Interviewer: The target is the (S)-ureidoglycine aminohydrolase cupin domain-containing protein from Gammaproteobacteria.

Its sequence is: MSRLNTVVQHPADAPEEGYINPAILLAGNPLLQKWAPDCIADDKIKVGVMGGEPGTNRSIKDGVFEFCYLIEGGIELTEDGCEPKLYHAGDTFYMEPGYKGQWRTIETYKKVYVCVYGLDNPQ

The starting minibinder is: MSEEERQRIIEERMAEFDANGEEFMRLIEAIREKLGVSNLLFELTPEQEREVAASGDPEARRLLAELEAANARYAEIAAEIERYQQ

Co-folded model of the target and the binder:
Amino acid sequence: MSRLNTVVQHPADAPEEGYINPAILLAGNPLLQKWAPDCIADDKIKVGVMGGEPGTNRSIKDGVFEFCYLIEGGIELTEDGCEPKLYHAGDTFYMEPGYKGQWRTIETYKKVYVCVYGLDNPQ
Amino acid sequence: MSEEERQRIIEERMAEFDANGEEFMRLIEAIREKLGVSNLLFELTPEQEREVAASGDPEARRLLAELEAANARYAEIAAEIERYQQ
Repeated sequence: MSRLNTVVQHPADAPEEGYINPAILLAGNPLLQKWAPDCIADDKIKVGVMGGEPGTNRSIKDGVFEFCYLIEGGIELTEDGCEPKLYHAGDTFYMEPGYKGQWRTIETYKKVYVCVYGLDNPQ
Repeated sequence: MSEEERQRIIEERMAEFDANGEEFMRLIEAIREKLGVSNLLFELTPEQEREVAASGDPEARRLLAELEAANARYAEIAAEIERYQQ
């Protein structure tokens, strides 16, 4: 079995669609799109593509590392106590375990993401 | 109100939002487990709510009622945070 996998940035199959969970919703009511992720190492690593419409959600990385490549759209990330940072299509960024902030979608986005779970948060 | 005071209020309300969110996520996980749905990013659809109600499972109905009440609380907290962030 090959250990090399291709991430298709614009999947041809239809995504699962749904409105964002209210538990993390701070503003708007964005419709999200999520394609089934690749789940690796007993779900400790997930690689996938998703997107969402304008709105603001709480973003907490409790024991999670997340790397993102923004395929389309524009977002503003604001870590608690910090100034906001603006990202557009083509940008890359990541959030470390223990990150707490807000994800504000300004223009409907699509991203490639890599999540690693089961990590320690810094003290 | 000073900028520092405003920021402190936002931080307090955000902490309350996060704490209530943990409880809310337990409720929605319990409901989704009964439905066999694993995606926690999405709210329940009207179809999923009807499926839970039709299941005849009184625990699922109680969880759904609790989730509806919790939505009102989270909406109020979120609206307050938004007002202070403007």

Designer: Every structure and outcome we discuss is a computed prediction, and none comes from a measurement.

Interviewer: The first round makes the replacement F42E in a binder loop, where F42 rests against the target's E16, E17, G18 and L32. Does it leave affinity intact?

Designer: No, predicted affinity drops, so F42 stays. The variant has no reliable placement on the target. The likely cost is the loss of a broad ring lying across the target's strands, which a flexible, charged glutamate replaces poorly.

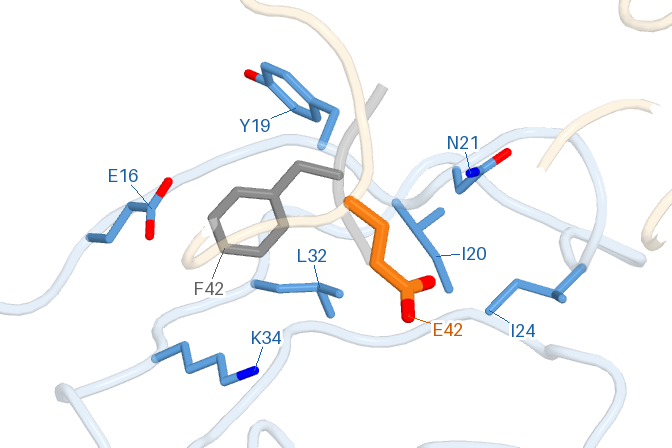
F42E overlaid on the earlier pose, with the old side chain gray, the new one orange and target residues, including E16 and L32, blue. Throughout, dashed lines are the polar contacts of just the one model drawn; the description keeps to bonds found in a majority of the models.

Interviewer: Next come F17D and N71Q. In the binder's first helix, F17 contacts target A23, I24, L26 and R58; in its third, N71 meets target P22. Is the target held more firmly?

Designer: No, far less firmly in the prediction, and neither replacement is kept. No dependable bound arrangement emerges. I suspect the charge placed against a largely nonpolar patch, but the two changes cannot be separated here.

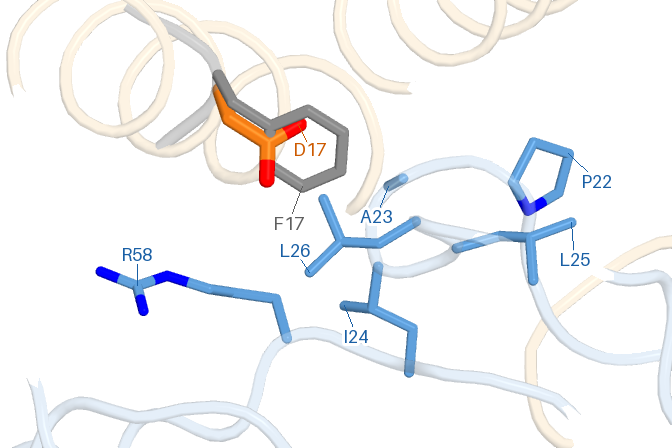
F17D overlaid on the earlier pose, beside target A23, I24, L26 and R58.

Interviewer: The binder's loop residue E43 touches target Y19 and P22, and forms a backbone-to-backbone hydrogen bond with Y19. I need something at least as good as the best design so far. Does E43D clear that bar?

Designer: Yes, it is predicted to roughly match it, though a tie is not carried forward. The shorter aspartate stops packing against Y19 but retains the P22 contact and the hydrogen bond. That bond uses only main-chain atoms, which probably explains the tolerance.

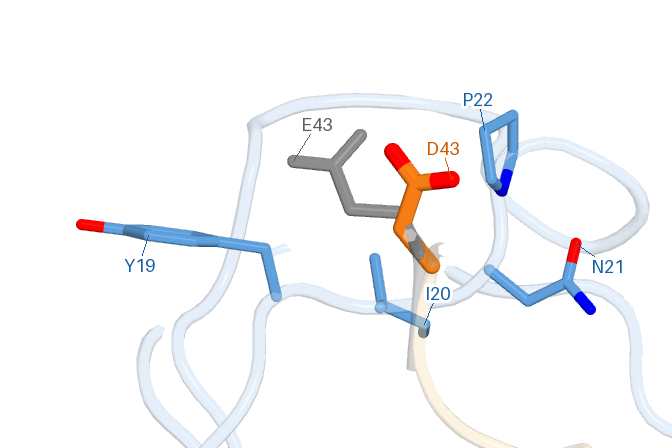
E43D with target Y19, I20, N21 and P22.

Interviewer: This round pairs M14F with F42A. The binder's M14, in the first helix, lies against target L26, R58 and Q102, while its F42 covers target E16 to G18 and L32. Would the pair hurt the binder's grip?

Designer: No, binding is expected to hold steady, and the starting design stays. F14 keeps methionine's partners, while A42 touches target N21 instead of the strands. The binder loop also rearranges its contacts: N39 lets go of target E16, and L40 moves its backbone hydrogen bond from target N21 to E16, settling against target E16 and A36. Gains may be offsetting losses.

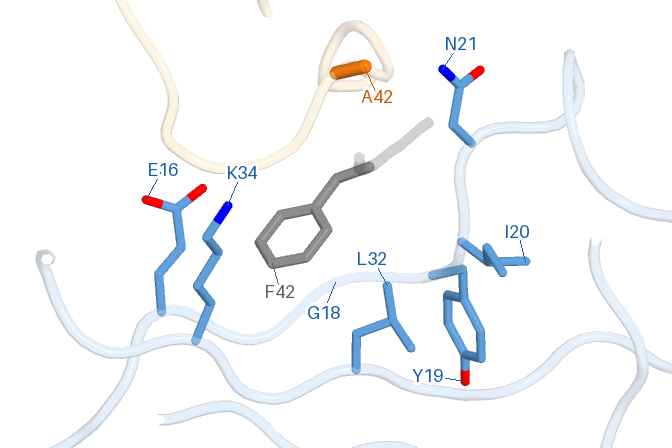
F42A among target residues including E16, N21 and L32.

Interviewer: Now take D18P with F42D. The binder's D18, in the first helix, forms a salt bridge with target R58 and touches target I60, and F42 is again the ring over the strands. Better, worse or tie?

Designer: Worse, by a large predicted margin, so both are dropped. The binder's position becomes uncertain. Proline cannot form the salt bridge and tends to disrupt helices, while aspartate cannot pack like a ring. Either could contribute.

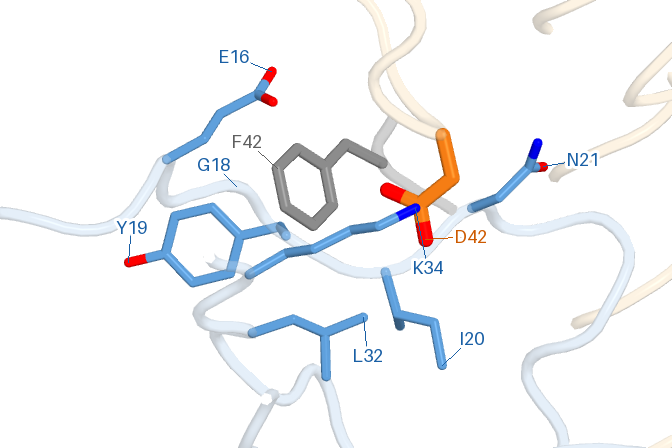
F42D from the paired variant, overlaid on the earlier pose near target E16, G18 and L32.

Interviewer: What about F42D alone, replacing that same ring beside target E16 to G18 and L32? What is its effect on binding?

Designer: Negative, as computed, and F42 stays. There is no trustworthy complex to inspect, but lost packing is again plausible. The setback is smaller than with the pair, suggesting that D18P does harm of its own.

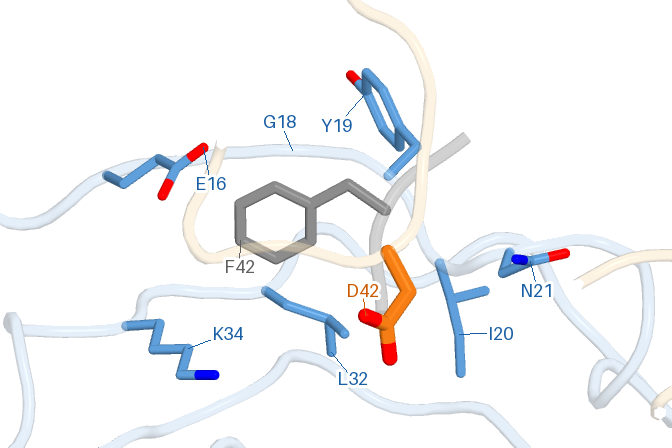
F42D alone, overlaid on the earlier pose near target E16, G18 and L32.

Interviewer: In the binder loop, L40 hydrogen-bonds through its backbone to target N21. Does L40D leave affinity intact?

Designer: Yes, predicted affinity is about the same, so L40 remains. The bond to N21 goes, and D40 sits near the like charge of target E16. Binder N39 stops packing against E16, and binder Y74 takes over from N71 against target P22. These contacts do not readily explain a tie.

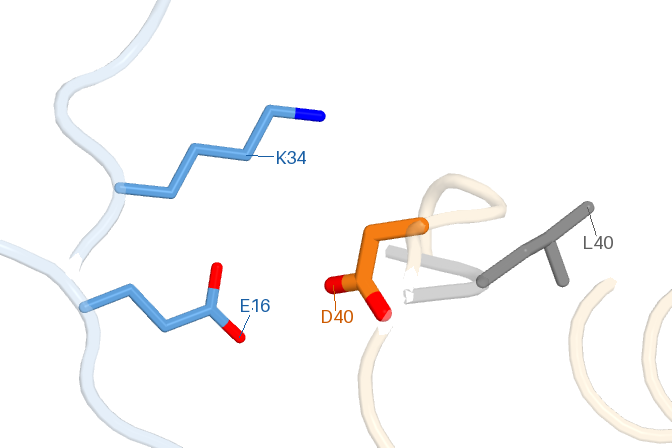
L40D with target E16 and K34.

Interviewer: The next round is D18Q, replacing the binder aspartate that pairs with target R58 and touches I60. I'm curious whether the target ends up more firmly bound.

Designer: No, it is predicted to be much less firmly bound, and D18 stays. The variant finds no convincing seat on the target. Glutamine is both neutral and longer, so lost charge, poor fit or both may be responsible.

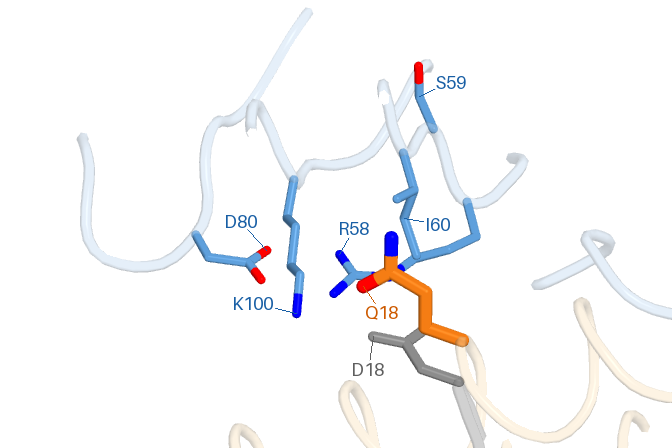
D18Q overlaid on the earlier pose, near target R58, S59 and I60.

Interviewer: F17Y and F24I both alter the binder's first helix. F17 sits against target A23, I24, L26 and R58, and F24 against target P22 and A23. Does this variant at least equal the best design so far?

Designer: No, it falls far short in the prediction and is set aside. Its contacts are too uncertain to describe. Tyrosine's hydroxyl may fit badly in the nonpolar patch, or the branched isoleucine may sit awkwardly in the helix, but neither is tested alone.

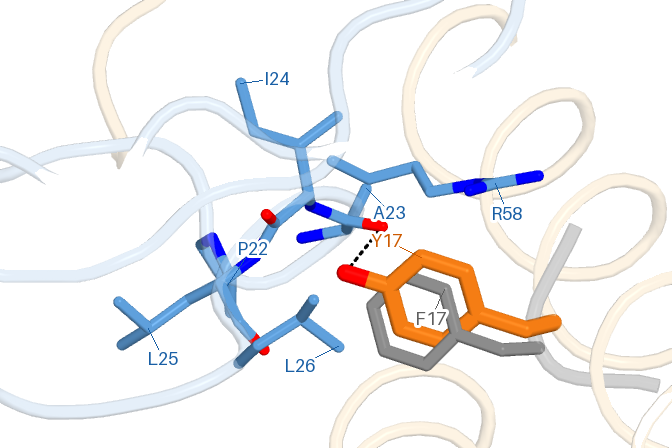
F17Y with target P22 through L26 and R58.

Interviewer: F42A now comes by itself, removing the binder's ring from target E16, E17, G18 and L32. Would that hurt its grip?

Designer: Yes, it is expected to weaken binding, so F42 is retained. No clear binding mode appears. Since neutral alanine suffers as the acids do, lost packing explains the pattern better than charge alone. The earlier tie suggests that M14F can compensate for this loss.

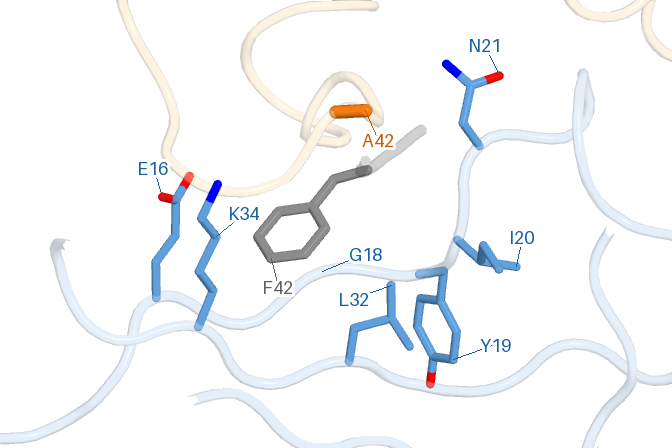
F42A alone, overlaid on the earlier pose near target E16, G18 and L32.

Interviewer: Q85, at the end of the binder's third helix, only grazes target Q102. How would you tag Q85A: better, worse or tie?

Designer: A predicted tie, and it is not adopted. A85 has no lasting contact with the target, while binder D18 adds packing against target R58. Position 85 seems too peripheral to matter much.

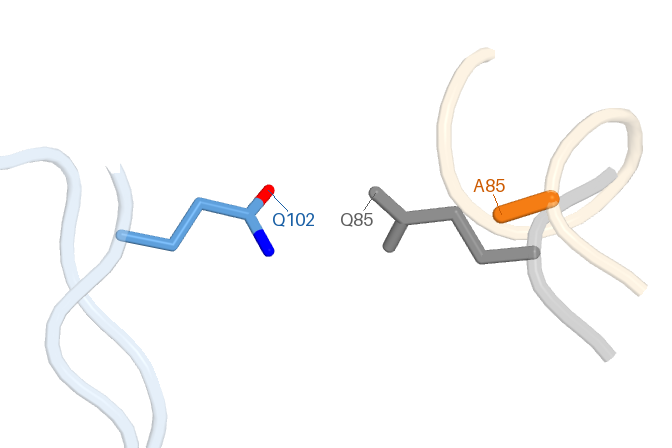
Q85A with target Q102.

Interviewer: Next are M14Q and E68R. The binder's M14 leans on target L26, R58 and Q102, while its E68, in the third helix, has no stable target partner. What is the effect on binding?

Designer: Negative, and strongly so in the prediction, so neither is kept. The binder cannot be placed with confidence. A polar glutamine may suit target L26 less well than methionine does, although the charge reversal at binder position 68 could also matter.

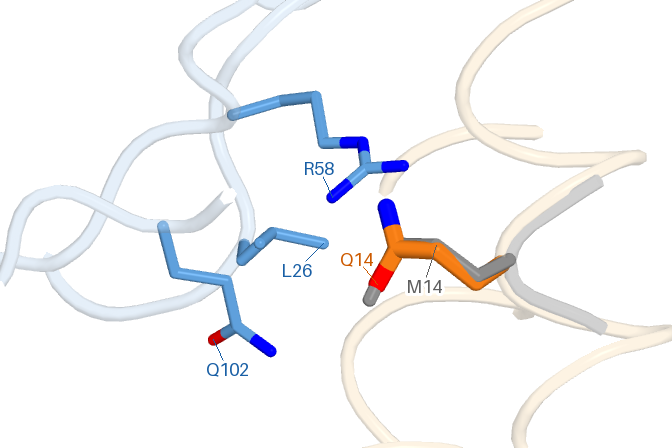
M14Q overlaid on the earlier pose, with target L26, R58 and Q102.

Interviewer: This round combines F24A and E43A. Binder F24 contacts target P22 and A23, and binder E43 touches target Y19 and P22, with its backbone bonded to Y19. Does affinity survive intact?

Designer: Predicted affinity actually increases, making this the best design so far. A24 only brushes A23, and A43 keeps the backbone bond and the P22 contact. Reduced packing does not explain a gain. Smaller side chains might let the surfaces settle together, but neither replacement can take the credit alone.

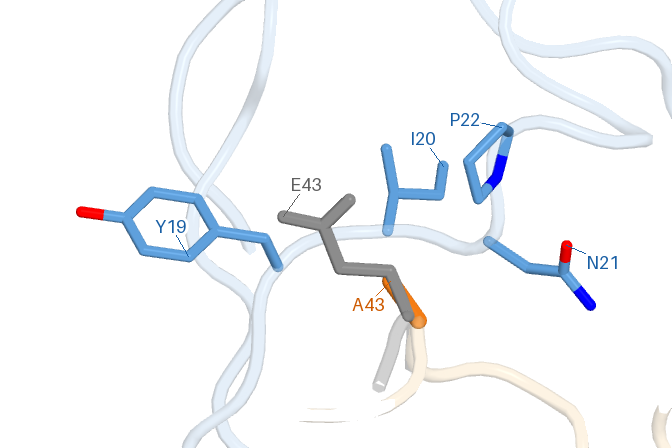
E43A with target Y19, I20, N21 and P22.

Interviewer: With both alanines carried forward, D18E lengthens the binder side chain that meets target R58 and I60. Is the target bound more firmly than by the best design so far?

Designer: No, far less firmly as modelled, so D18 remains. The variant has no well-defined docking. Glutamate preserves the charge, so the salt bridge probably depends on aspartate's reach and geometry. Extra length may also be part of glutamine's problem.

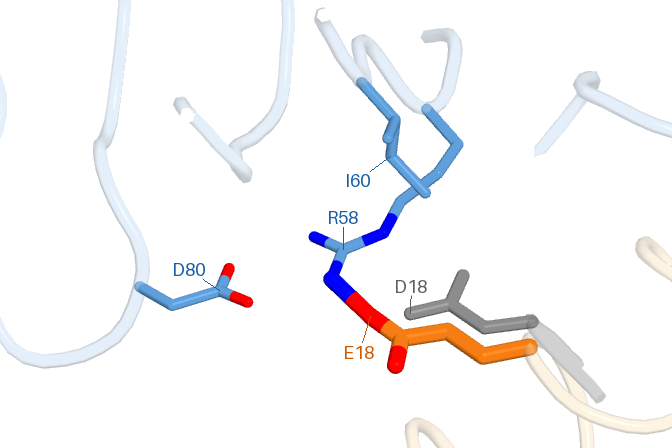
D18E with target R58, I60 and D80.

Interviewer: I28, in the binder's first helix, makes only glancing contact with target N21. Does I28D meet the standard of the best design so far?

Designer: Yes, it is predicted to surpass it, and D28 is carried forward. The aspartate forms a hydrogen bond with N21. A carboxylate can accept a bond that isoleucine cannot, which likely turns a marginal contact into a useful one.

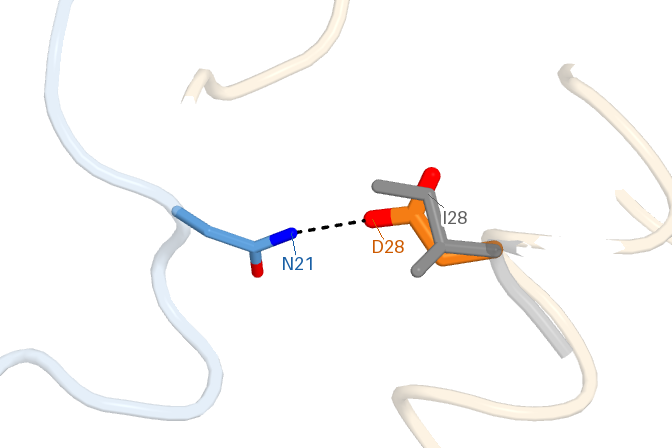
I28D with target N21.

Interviewer: On that design, Y74 in the binder's third helix has no consistent contact with the target. Would Y74Q hurt the grip?

Designer: No, it is predicted to improve it greatly, and this becomes the best design so far. Q74 hydrogen-bonds to the backbone of target A23. Its flexible amide probably reaches a main-chain group that the rigid tyrosine is poorly placed to meet.

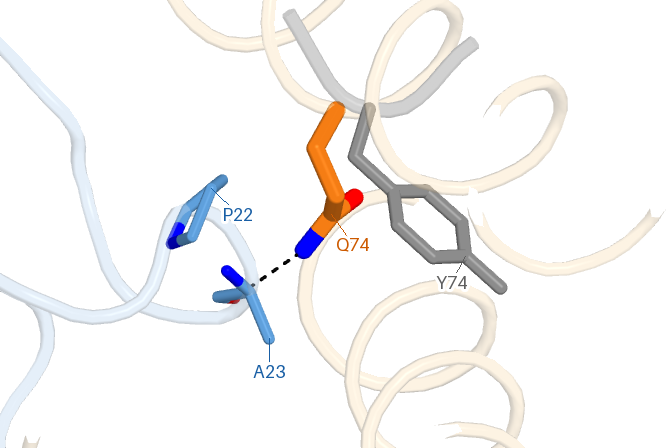
Y74Q with target P22 and A23.

Interviewer: The binder's loop residue L41 shares a backbone-to-backbone hydrogen bond with target N21 and nestles against target L32 and M50. Is L41R better, worse or a tie?

Designer: A tie, as computed, so L41 stays. R41 preserves those contacts, and binder F42 gains one with target K34. The hydrocarbon stretch of arginine can apparently stand in for leucine.

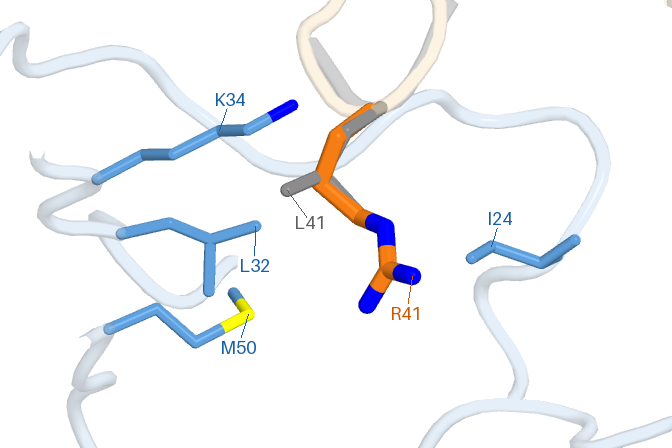
L41R with target I24, L32, K34 and M50.

Interviewer: Which design ranks highest overall?

Designer: The one carrying F24A, I28D, E43A and Y74Q. Its modelled interface is confident, and it is predicted to bind far better than the start.

Its sequence is: MSEEERQRIIEERMAEFDANGEEAMRLDEAIREKLGVSNLLFALTPEQEREVAASGDPEARRLLAELEAANARQAEIAAEIERYQQ

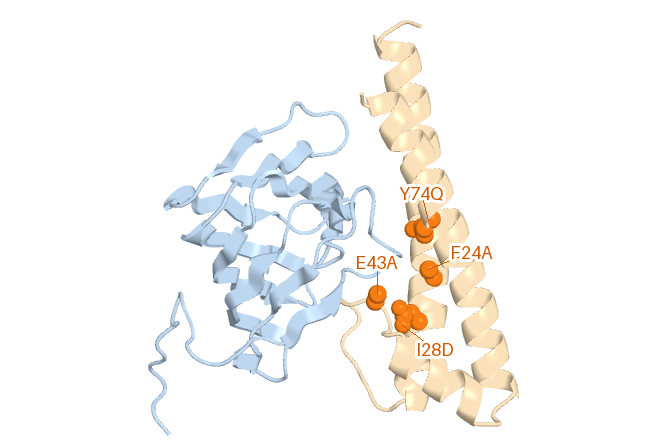
The whole final complex, with the target pale blue, the binder pale orange and the side chains that differ from the start as orange spheres.

Interviewer: What does this target want from a binder?

Designer: The predictions favor nonpolar side chains against target L26 and its neighbors: methionine, or possibly phenylalanine, at binder position 14 and phenylalanine at 17, though the evidence for both comes from paired replacements. They favor aspartate specifically at binder position 18, opposite target R58, and phenylalanine at 42, across target E16 to G18 and L32.

Along target Y19 to A23, they favor hydrogen bonds. Binder positions 41 and 43 supply these through the backbone and allow some variety: leucine or arginine at 41, and an acid or alanine at 43. Aspartate at binder position 28 and glutamine at 74 add side-chain bonds to target N21 and A23, in a design with small alanines at 24 and 43.

The predictions argue against replacing the binder's D18, even with glutamate, and against trading its F42 for a small or acidic residue without compensation. More tentatively, they discourage added polarity at binder positions 14 and 17.